Antibody Fv designs against an HTH cro/C1-type domain-containing protein from the Microgenomates group

Target sequence: MGSQQQFGQNIKSARNKTGLTQQQIADKAKMHVNYYARIERGGENPSYEALEKIVKALGIKSSEVLPF

Starting Fv, numbered sequentially along each chain: VH: EVQLQESGAELMKPGASVKISCKATGYTFTQYDMEWIKQRPGHSLEWIGEIWLEEGTAYYNEKVKGKVTFTADASSNTAYMQLSSLTSEDSAVYYCARPLTGGAYWGQGTTLTVSS VL: DIELTQSPATLSVTPGDSVSLSCRASQSVDNNLHWYQQKSHESPRLLIKYVNKLNSGIPSRFSGSGSGTDFTLSINSVETEDFGVYFCQQGIDQSITFGGGTKLDIK

In silico complex, binder last:
């Protein structure tokens, strides 16, 4: 499993712990749900700005989702 | 070696349906999404959509809603794209591809010609 | 959809020239901007991902820059194998979209 796929899995796991849907997290992070869902699947490598929006929406730190 | 091998060229009449295949080798089939891209002669690339092979969920470009259906057969490592109600606007080369985060491997393209 | 406008449509150069190709997005795509090369009768080849990250096996004479809405692909000292069509692509929105392409021709 590549690092992008592991990163996406970590984000998905964090979201599952919140109980929020992909749509709800995408709305909080101010991004399109298709783009967000692609990130969870390892299909996108988000910028630092996008990562910040995601971790803030999830209520976590980036260290909880970065695989390195 | 990662390879995506598409089915051969198709000559179809208006109103028909066609199913284009994309056989994946050299990796675990469900590890990556499969993208589908259209290119009409002399035109740019148009994203048709993608299928999340692990769960079988398809995401379509709104412009092709109702025209296209993605399926897959994990036992044969093959993804499929079906186009229905063919018109001359469907004449194009169709590519399957792994996402850029998966190394951006592309099939060789399937030429579809729709002619009366 | 996010529209990507590439300019110029065609660029005629002599091998050895250095060139820049422009891609402008109708709204911010953050860093989600990628470049492909397509030669006649071939599948597209990924050159650069996420603005400036060279894909594996791509010569270092290719480079990318830009952010937000304005992006540039640069080729330092064009070689004969570089002629073809270049497309930019974004994937930050509901749909993935490509630019209209820039054709790099021999002068």
């Amino acid at each position: 499993m590549g690092s992008q796929q592991q990163f996406g899995q970590n984000i998905k796991s964090a979201r599952n712990k919140t109980g929020l849907t992909q749509q709800q997290i995408a709305d909080k992070a101010k991004m399109h749900v298709n783009y967000y869902a692609r990130i969870e699947r390892g299909g996108e490598n988000p910028s630092y700005e996008a990562l910040e929006k995601i971790v803030k929406a999830l209520g976590i730190k980036s260290s909880e989702v970065l695989p390195f | 070696e990662v390879q995506l091998q598409e089915s051969g060229a198709e000559l179809m009449k208006p109103g028909a349906s066609v199913k284009i295949s994309c056989k994946a080798t050299g990796y675990t089939f469900t590890q990556y999404d499969m993208e589908w891209i259209k290119q009409r002669p002399g035109h740019s690339l148009e994203w048709i959509g993608e299928i999340w092979l692990e769960e079988g969920t398809a995401y379509y470009n709104e412009k092709v809603k109702g025209k296209v259906t993605f399926t897959a057969d994990a036992s044969s490592n093959t993804a499929y794209m079906q186009l229905s109600s063919l018109t001359s606007e469907d004449s194009a080369v169709y590519y399957c591809a792994r996402p850029l985060t998966g190394g951006a491997y592309w099939g060789q393209g399937t030429t579809l010609t729709v002619s009366s | 959809d996010i529209e990507l406008t590439q300019s110029p449509a065609t660029l005629s150069v002599t091998p050895g020239d250095s060139v820049s190709l422009s891609c402008r997005a109708s709204q911010s795509v953050d860093n989600n901007l990628h470049w492909y090369q397509q030669k006649s009768h071939e599948s597209p080849r990924l050159l650069i991902k996420y603005v400036n990250k060279l894909n594996s096996g791509i010569p270092s004479r290719f480079s990318g820059s830009g952010s937000g809405t304005d992006f540039t692909l640069s080729i330092n000292s064009v070689e004969t194998e570089d002629f073809g069509v270049y497309f930019c692509q974004q994937g930050i929105d509901q749909s993935i979209t490509f630019g209209g392409g820039t054709k790099l021709d021999i002068k």

All structures and binding outcomes here are model predictions, and experiments might show otherwise.

1. Due to VL p.Tyr50Ala + VL p.Asp93Met, the predicted interaction was undermined. VL Tyr50 had hydrogen-bonded to target Glu44 and the Asn45 backbone while lying against Asn45, and VL Asp93 had hydrogen-bonded to target His32. Neither replacement offers comparable polar groups, but the complex could not be modelled reliably. The starting design remained the baseline.

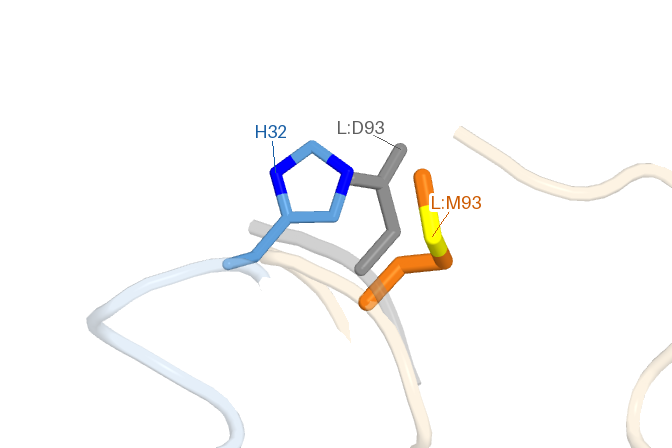
VL p.Asp93Met beside target His32, with the old side chain gray, the new one orange and the target blue. Dashes in these pictures mark polar contacts in a single prediction; the text counts only contacts that most of the models share.

2. VL p.Asn31Phe + VL p.Tyr50Asp — predicted call: worse. VL Asn31 had only grazed target Ser47. Aspartate at VL 50 removed the ring and may have been repelled by target Glu44, though no dependable binding arrangement emerged to confirm this.

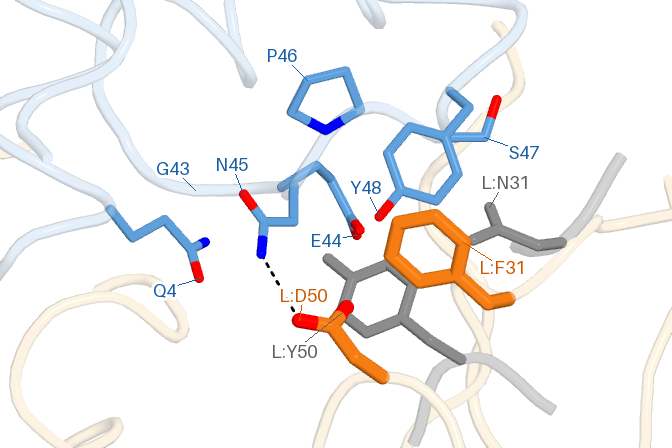
VL p.Tyr50Asp + VL p.Asn31Phe with target Glu44, Asn45 and Ser47.

3. The binder bearing VL p.Gly91Arg was predicted to stick to the target far better than the baseline. This CDR-L3 position kept its backbone hydrogen bond to target Arg38, and the new side chain lay against target Glu44 and formed a salt bridge with it. That apparently outweighed the nearby positive charge of Arg38 and the loss of hydrogen bonds from VH Tyr59 to target Arg41 and from VL Asp93 to target His32. This variant became the baseline.

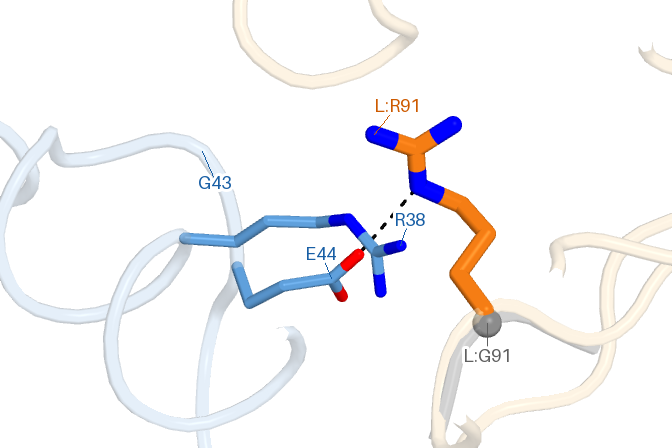
VL p.Gly91Arg with target Arg38, Gly43 and Glu44.

4. With VH p.Asp33Asn + VL p.Asp30Ile in place, predicted binding was much weaker than for the baseline. VH Asp33 had formed a salt bridge with target Arg41, which neutral asparagine cannot do. VL Asp30 had hydrogen-bonded to target Ser47, which isoleucine's side chain cannot do. Either loss could have mattered, and the variant's placement was uncertain.

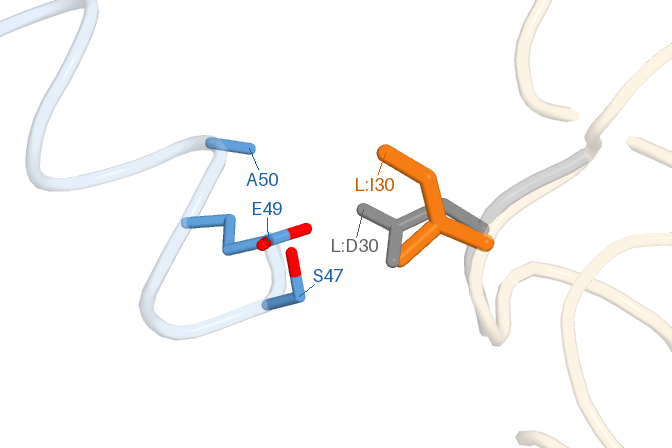
VL p.Asp30Ile near target Ser47 and Glu49, with the variant laid onto the earlier design's pose.

5. Swapping in VL p.Asp30Gly + VL p.Ile92Leu gave a much weaker predicted binder. Glycine gave up the hydrogen bond to target Ser47, while leucine rested on target Tyr35 as isoleucine had. Removing the acid beside target Glu49 did not evidently compensate. The lost bond was a plausible cause, though leucine's different shape could have contributed.

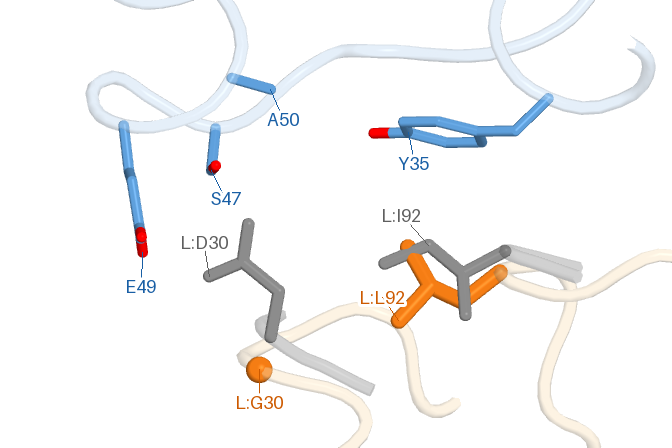
VL p.Ile92Leu + VL p.Asp30Gly with target Tyr35, Ser47 and Glu49.

6. Under VH p.Asp33Glu + VL p.Asp30Glu, predicted affinity went down. VH Glu33 kept the salt bridge to target Arg41 but no longer lay against it. VL Glu30 still bonded to target Ser47, remained near Glu49 and added a salt bridge to Lys53. At target His32, VL Asp93 regained its hydrogen bond and VL Gln94 lost contact. The longer acids may have fitted less snugly despite preserving charge.

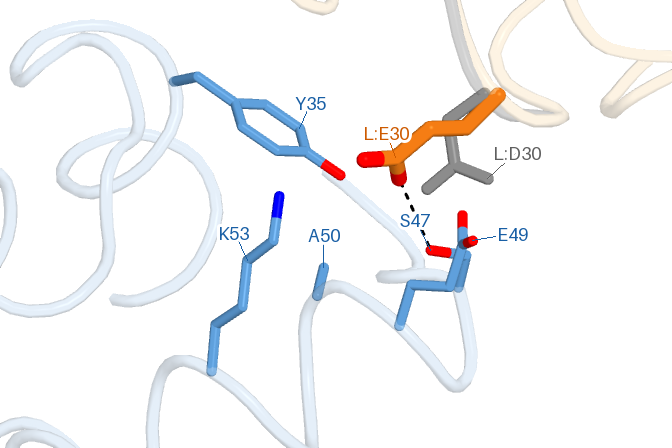
VL p.Asp30Glu with target Ser47, Glu49 and Lys53.

7. Due to VH p.Trp52Phe + VL p.Val51Ile, the predicted interaction was reinforced. The smaller ring in CDR-H2 still lay against target Arg41, and VL 51 had no lasting target contact before or after. The contacts did not explain the gain or assign it to either change. Both were carried into the baseline.

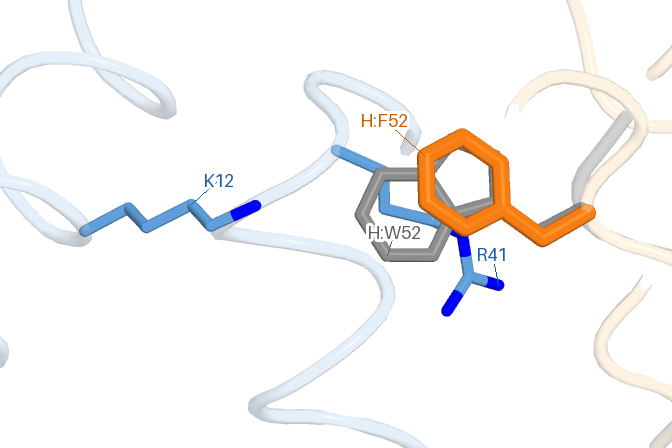
VH p.Trp52Phe with target Lys12 and Arg41.

8. VH p.Leu53Pro + VL p.Gln94Glu — predicted call: better. VH 53 stayed off the target, and VL Glu94 preserved the contact with target His32 and the backbone hydrogen bond to Asn34. Elsewhere, VH Tyr32 settled against target Gln5 and VH Tyr59 lay against and hydrogen-bonded to target Arg41, while VH Thr101 lost contact with target Gly43. Proline may have reshaped CDR-H2, but its effect was not isolated. The pair joined the baseline.

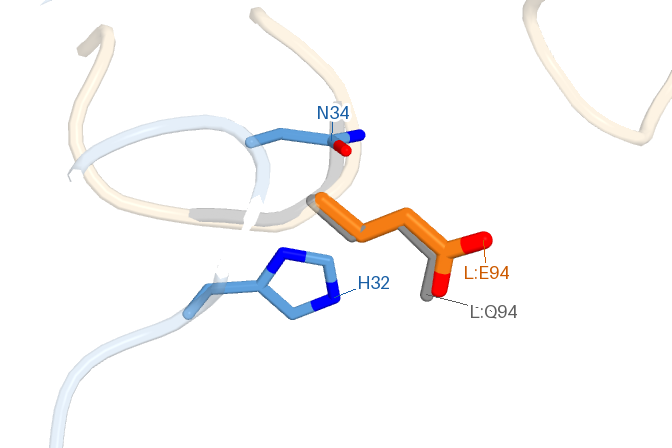
VL p.Gln94Glu with target His32 and Asn34.

9. The binder bearing VH p.Tyr32Asn + VL p.Asn31Phe was predicted to stick far worse than the baseline. VH Asn32 lost touch with target Gln5, while VL Phe31 spread from target Ser47 onto Asn45 and Pro46. Despite some new contacts elsewhere, hydrogen bonds disappeared from VH Gln31 to target Gln5, VH Thr101 to target Gln4 and VL Tyr50 to target Glu44. Added nonpolar contact apparently failed to repay these losses.

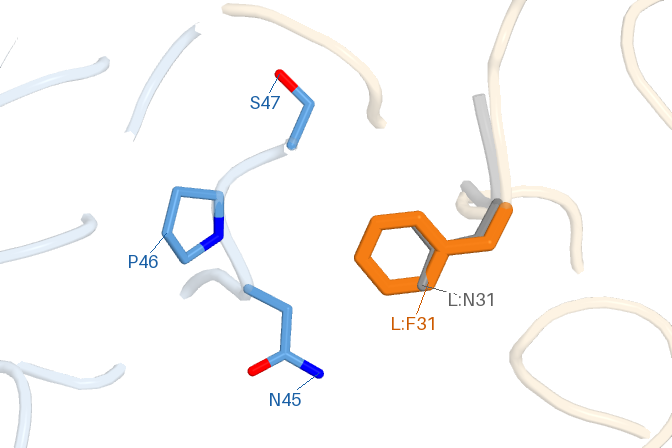
VL p.Asn31Phe with target Asn45, Pro46 and Ser47, with the old binder laid onto the new pose.

10. With VL p.Asp30Tyr + VL p.Asn31Ser in place, predicted binding was much weaker than for the baseline. Both CDR-L1 residues had met target Ser47, aspartate by a hydrogen bond and asparagine by close contact. Tyrosine may have been too bulky here, but the modelled complex was too uncertain to tell.

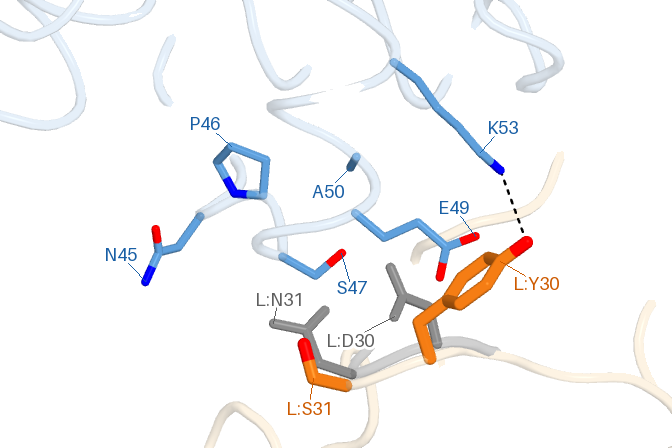
VL p.Asp30Tyr + VL p.Asn31Ser near target Asn45, Ser47 and Glu49.

11. Swapping in VL p.Arg91Phe gave a much weaker predicted binder, with no reliable placement on the target. Phenylalanine supplied bulk but could not form the salt bridge to target Glu44. Together with variant 3, this suggested that positive charge and reach mattered more than filling space.

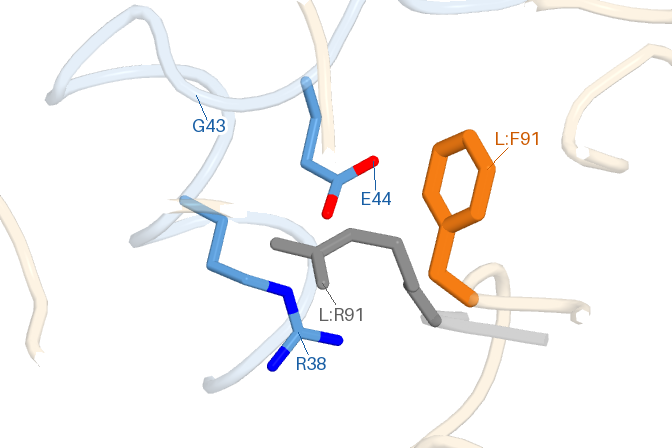
VL p.Arg91Phe with target Arg38, Gly43 and Glu44.

12. Under VL p.Asp93Asn, predicted affinity went down. Both side chains only brushed target His32, Asn34 and Arg38, though VH Tyr59 stopped lying against target Arg41. Direct contacts explained little, but the acid may have provided longer-range attraction to this arginine-bearing patch.

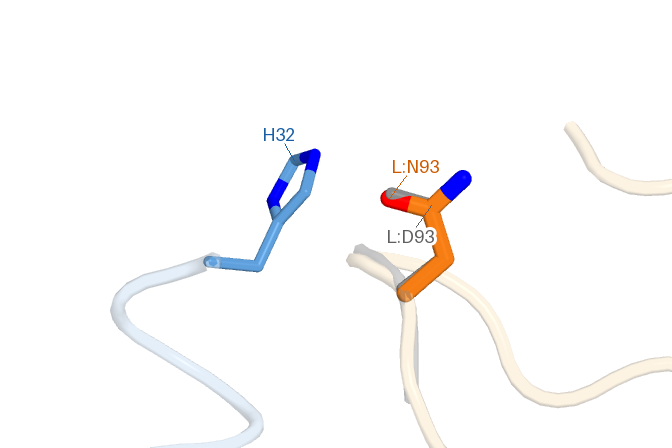
VL p.Asp93Asn beside target His32.

13. Due to VH p.Phe52Val + VL p.Arg91Thr, the predicted interaction was severely undermined. The changes removed the ring against target Arg41 and the charge paired with target Glu44, and no trustworthy complex resulted. Losing the arginine could have sufficed, given variant 11, so valine's effect remained unknown.

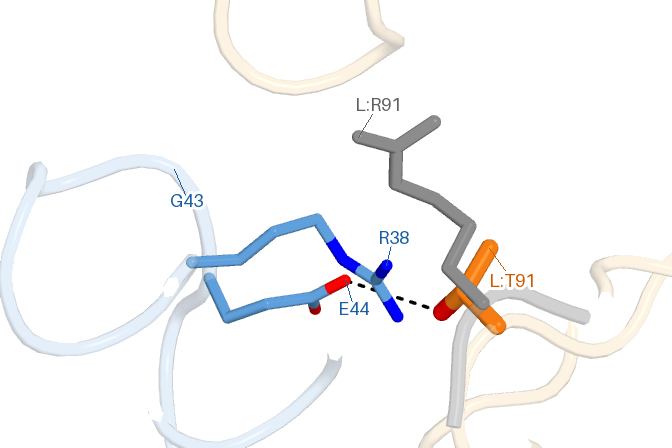
VL p.Arg91Thr with target Arg38, Gly43 and Glu44.

14. VH p.Tyr32Gly + VH p.Asp33Tyr — predicted call: far worse. VH Gly32 scarcely reached target Gln5. VH Tyr33 touched target Arg38, Arg41 and Gly43 but gave up the salt bridge. Arg41 also lost its links to VH Glu50 and VH Tyr59. Its new salt bridge with VH Glu55, and a contact between VH Phe52 and target Ala37, seemed poor compensation.

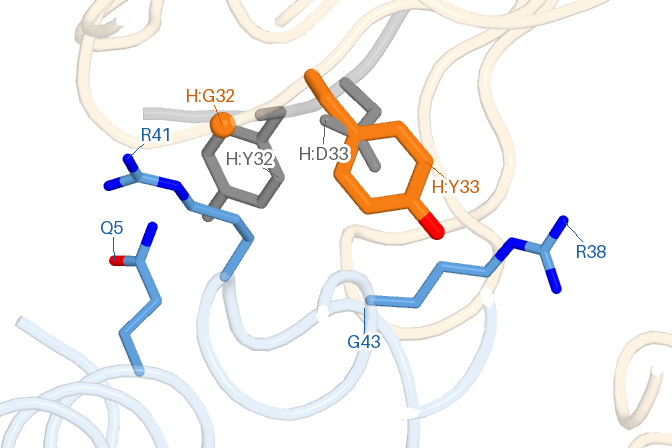
VH p.Asp33Tyr + VH p.Tyr32Gly with target Gln5, Arg38, Arg41 and Gly43.

15. The binder bearing VH p.Tyr59Lys was predicted to stick far worse than the baseline. Tyrosine had lain against and hydrogen-bonded to target Arg41, whereas lysine merely skimmed target Asn34. VH Gln31 and VH Tyr32 also lost their hold on target Gln5. Replacing a ring with a positive charge near Arg41 probably unsettled the wider VH interface.

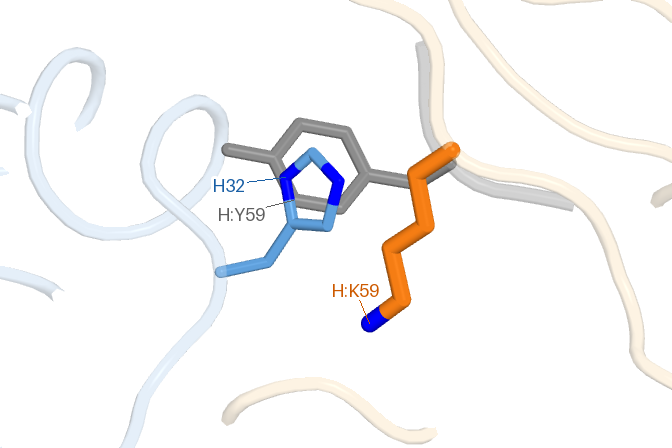
VH p.Tyr59Lys with target His32, with the old binder laid onto the new pose.

Variant 8 was the best overall, with a confidently modelled interface and far better predicted binding than the start. It carried VH p.Trp52Phe + VH p.Leu53Pro + VL p.Val51Ile + VL p.Gly91Arg + VL p.Gln94Glu.

Final sequence: VH: EVQLQESGAELMKPGASVKISCKATGYTFTQYDMEWIKQRPGHSLEWIGEIFPEEGTAYYNEKVKGKVTFTADASSNTAYMQLSSLTSEDSAVYYCARPLTGGAYWGQGTTLTVSS VL: DIELTQSPATLSVTPGDSVSLSCRASQSVDNNLHWYQQKSHESPRLLIKYINKLNSGIPSRFSGSGSGTDFTLSINSVETEDFGVYFCQQRIDESITFGGGTKLDIK

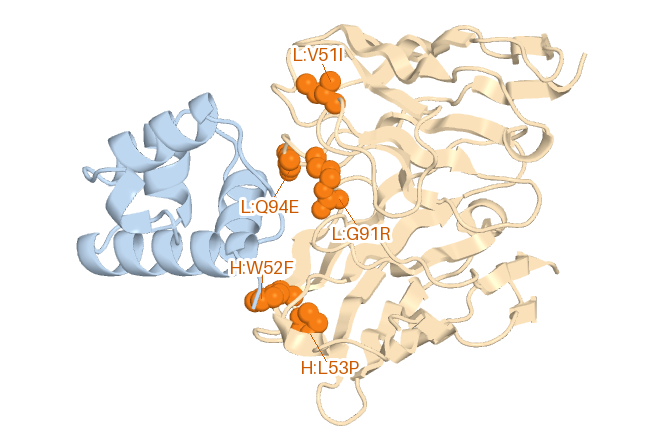
The whole final complex, with the target pale blue, the binder pale orange and side chains that differ from the start as orange spheres.

The predictions favored complementary charges supported by aromatic rings. Target Arg41 was best served by the acids VH Asp33 and Glu50, the latter also pairing with target Arg38, and by the rings of VH Phe52 and Tyr59. Target Glu44 favored the long, positive VL Arg91, the clearest single gain, alongside hydrogen bonds from VL Asn32 and Tyr50. Around these, the favored design kept a short acid at VL 30 for target Ser47, a ring at VH 32 for target Gln5, a branched nonpolar VL Ile92 on target Tyr35, and aspartate at VL 93.

The predictions argued against phenylalanine at VL 91, lysine at VH 59 and asparagine at VL 93. Replacing VH Tyr32, VH Asp33, VL Asp30, VL Asn31 or VL Tyr50 was also disfavored, though only ever in paired changes. Extra bulk and extra contacts did not pay where existing salt bridges and hydrogen bonds were lost.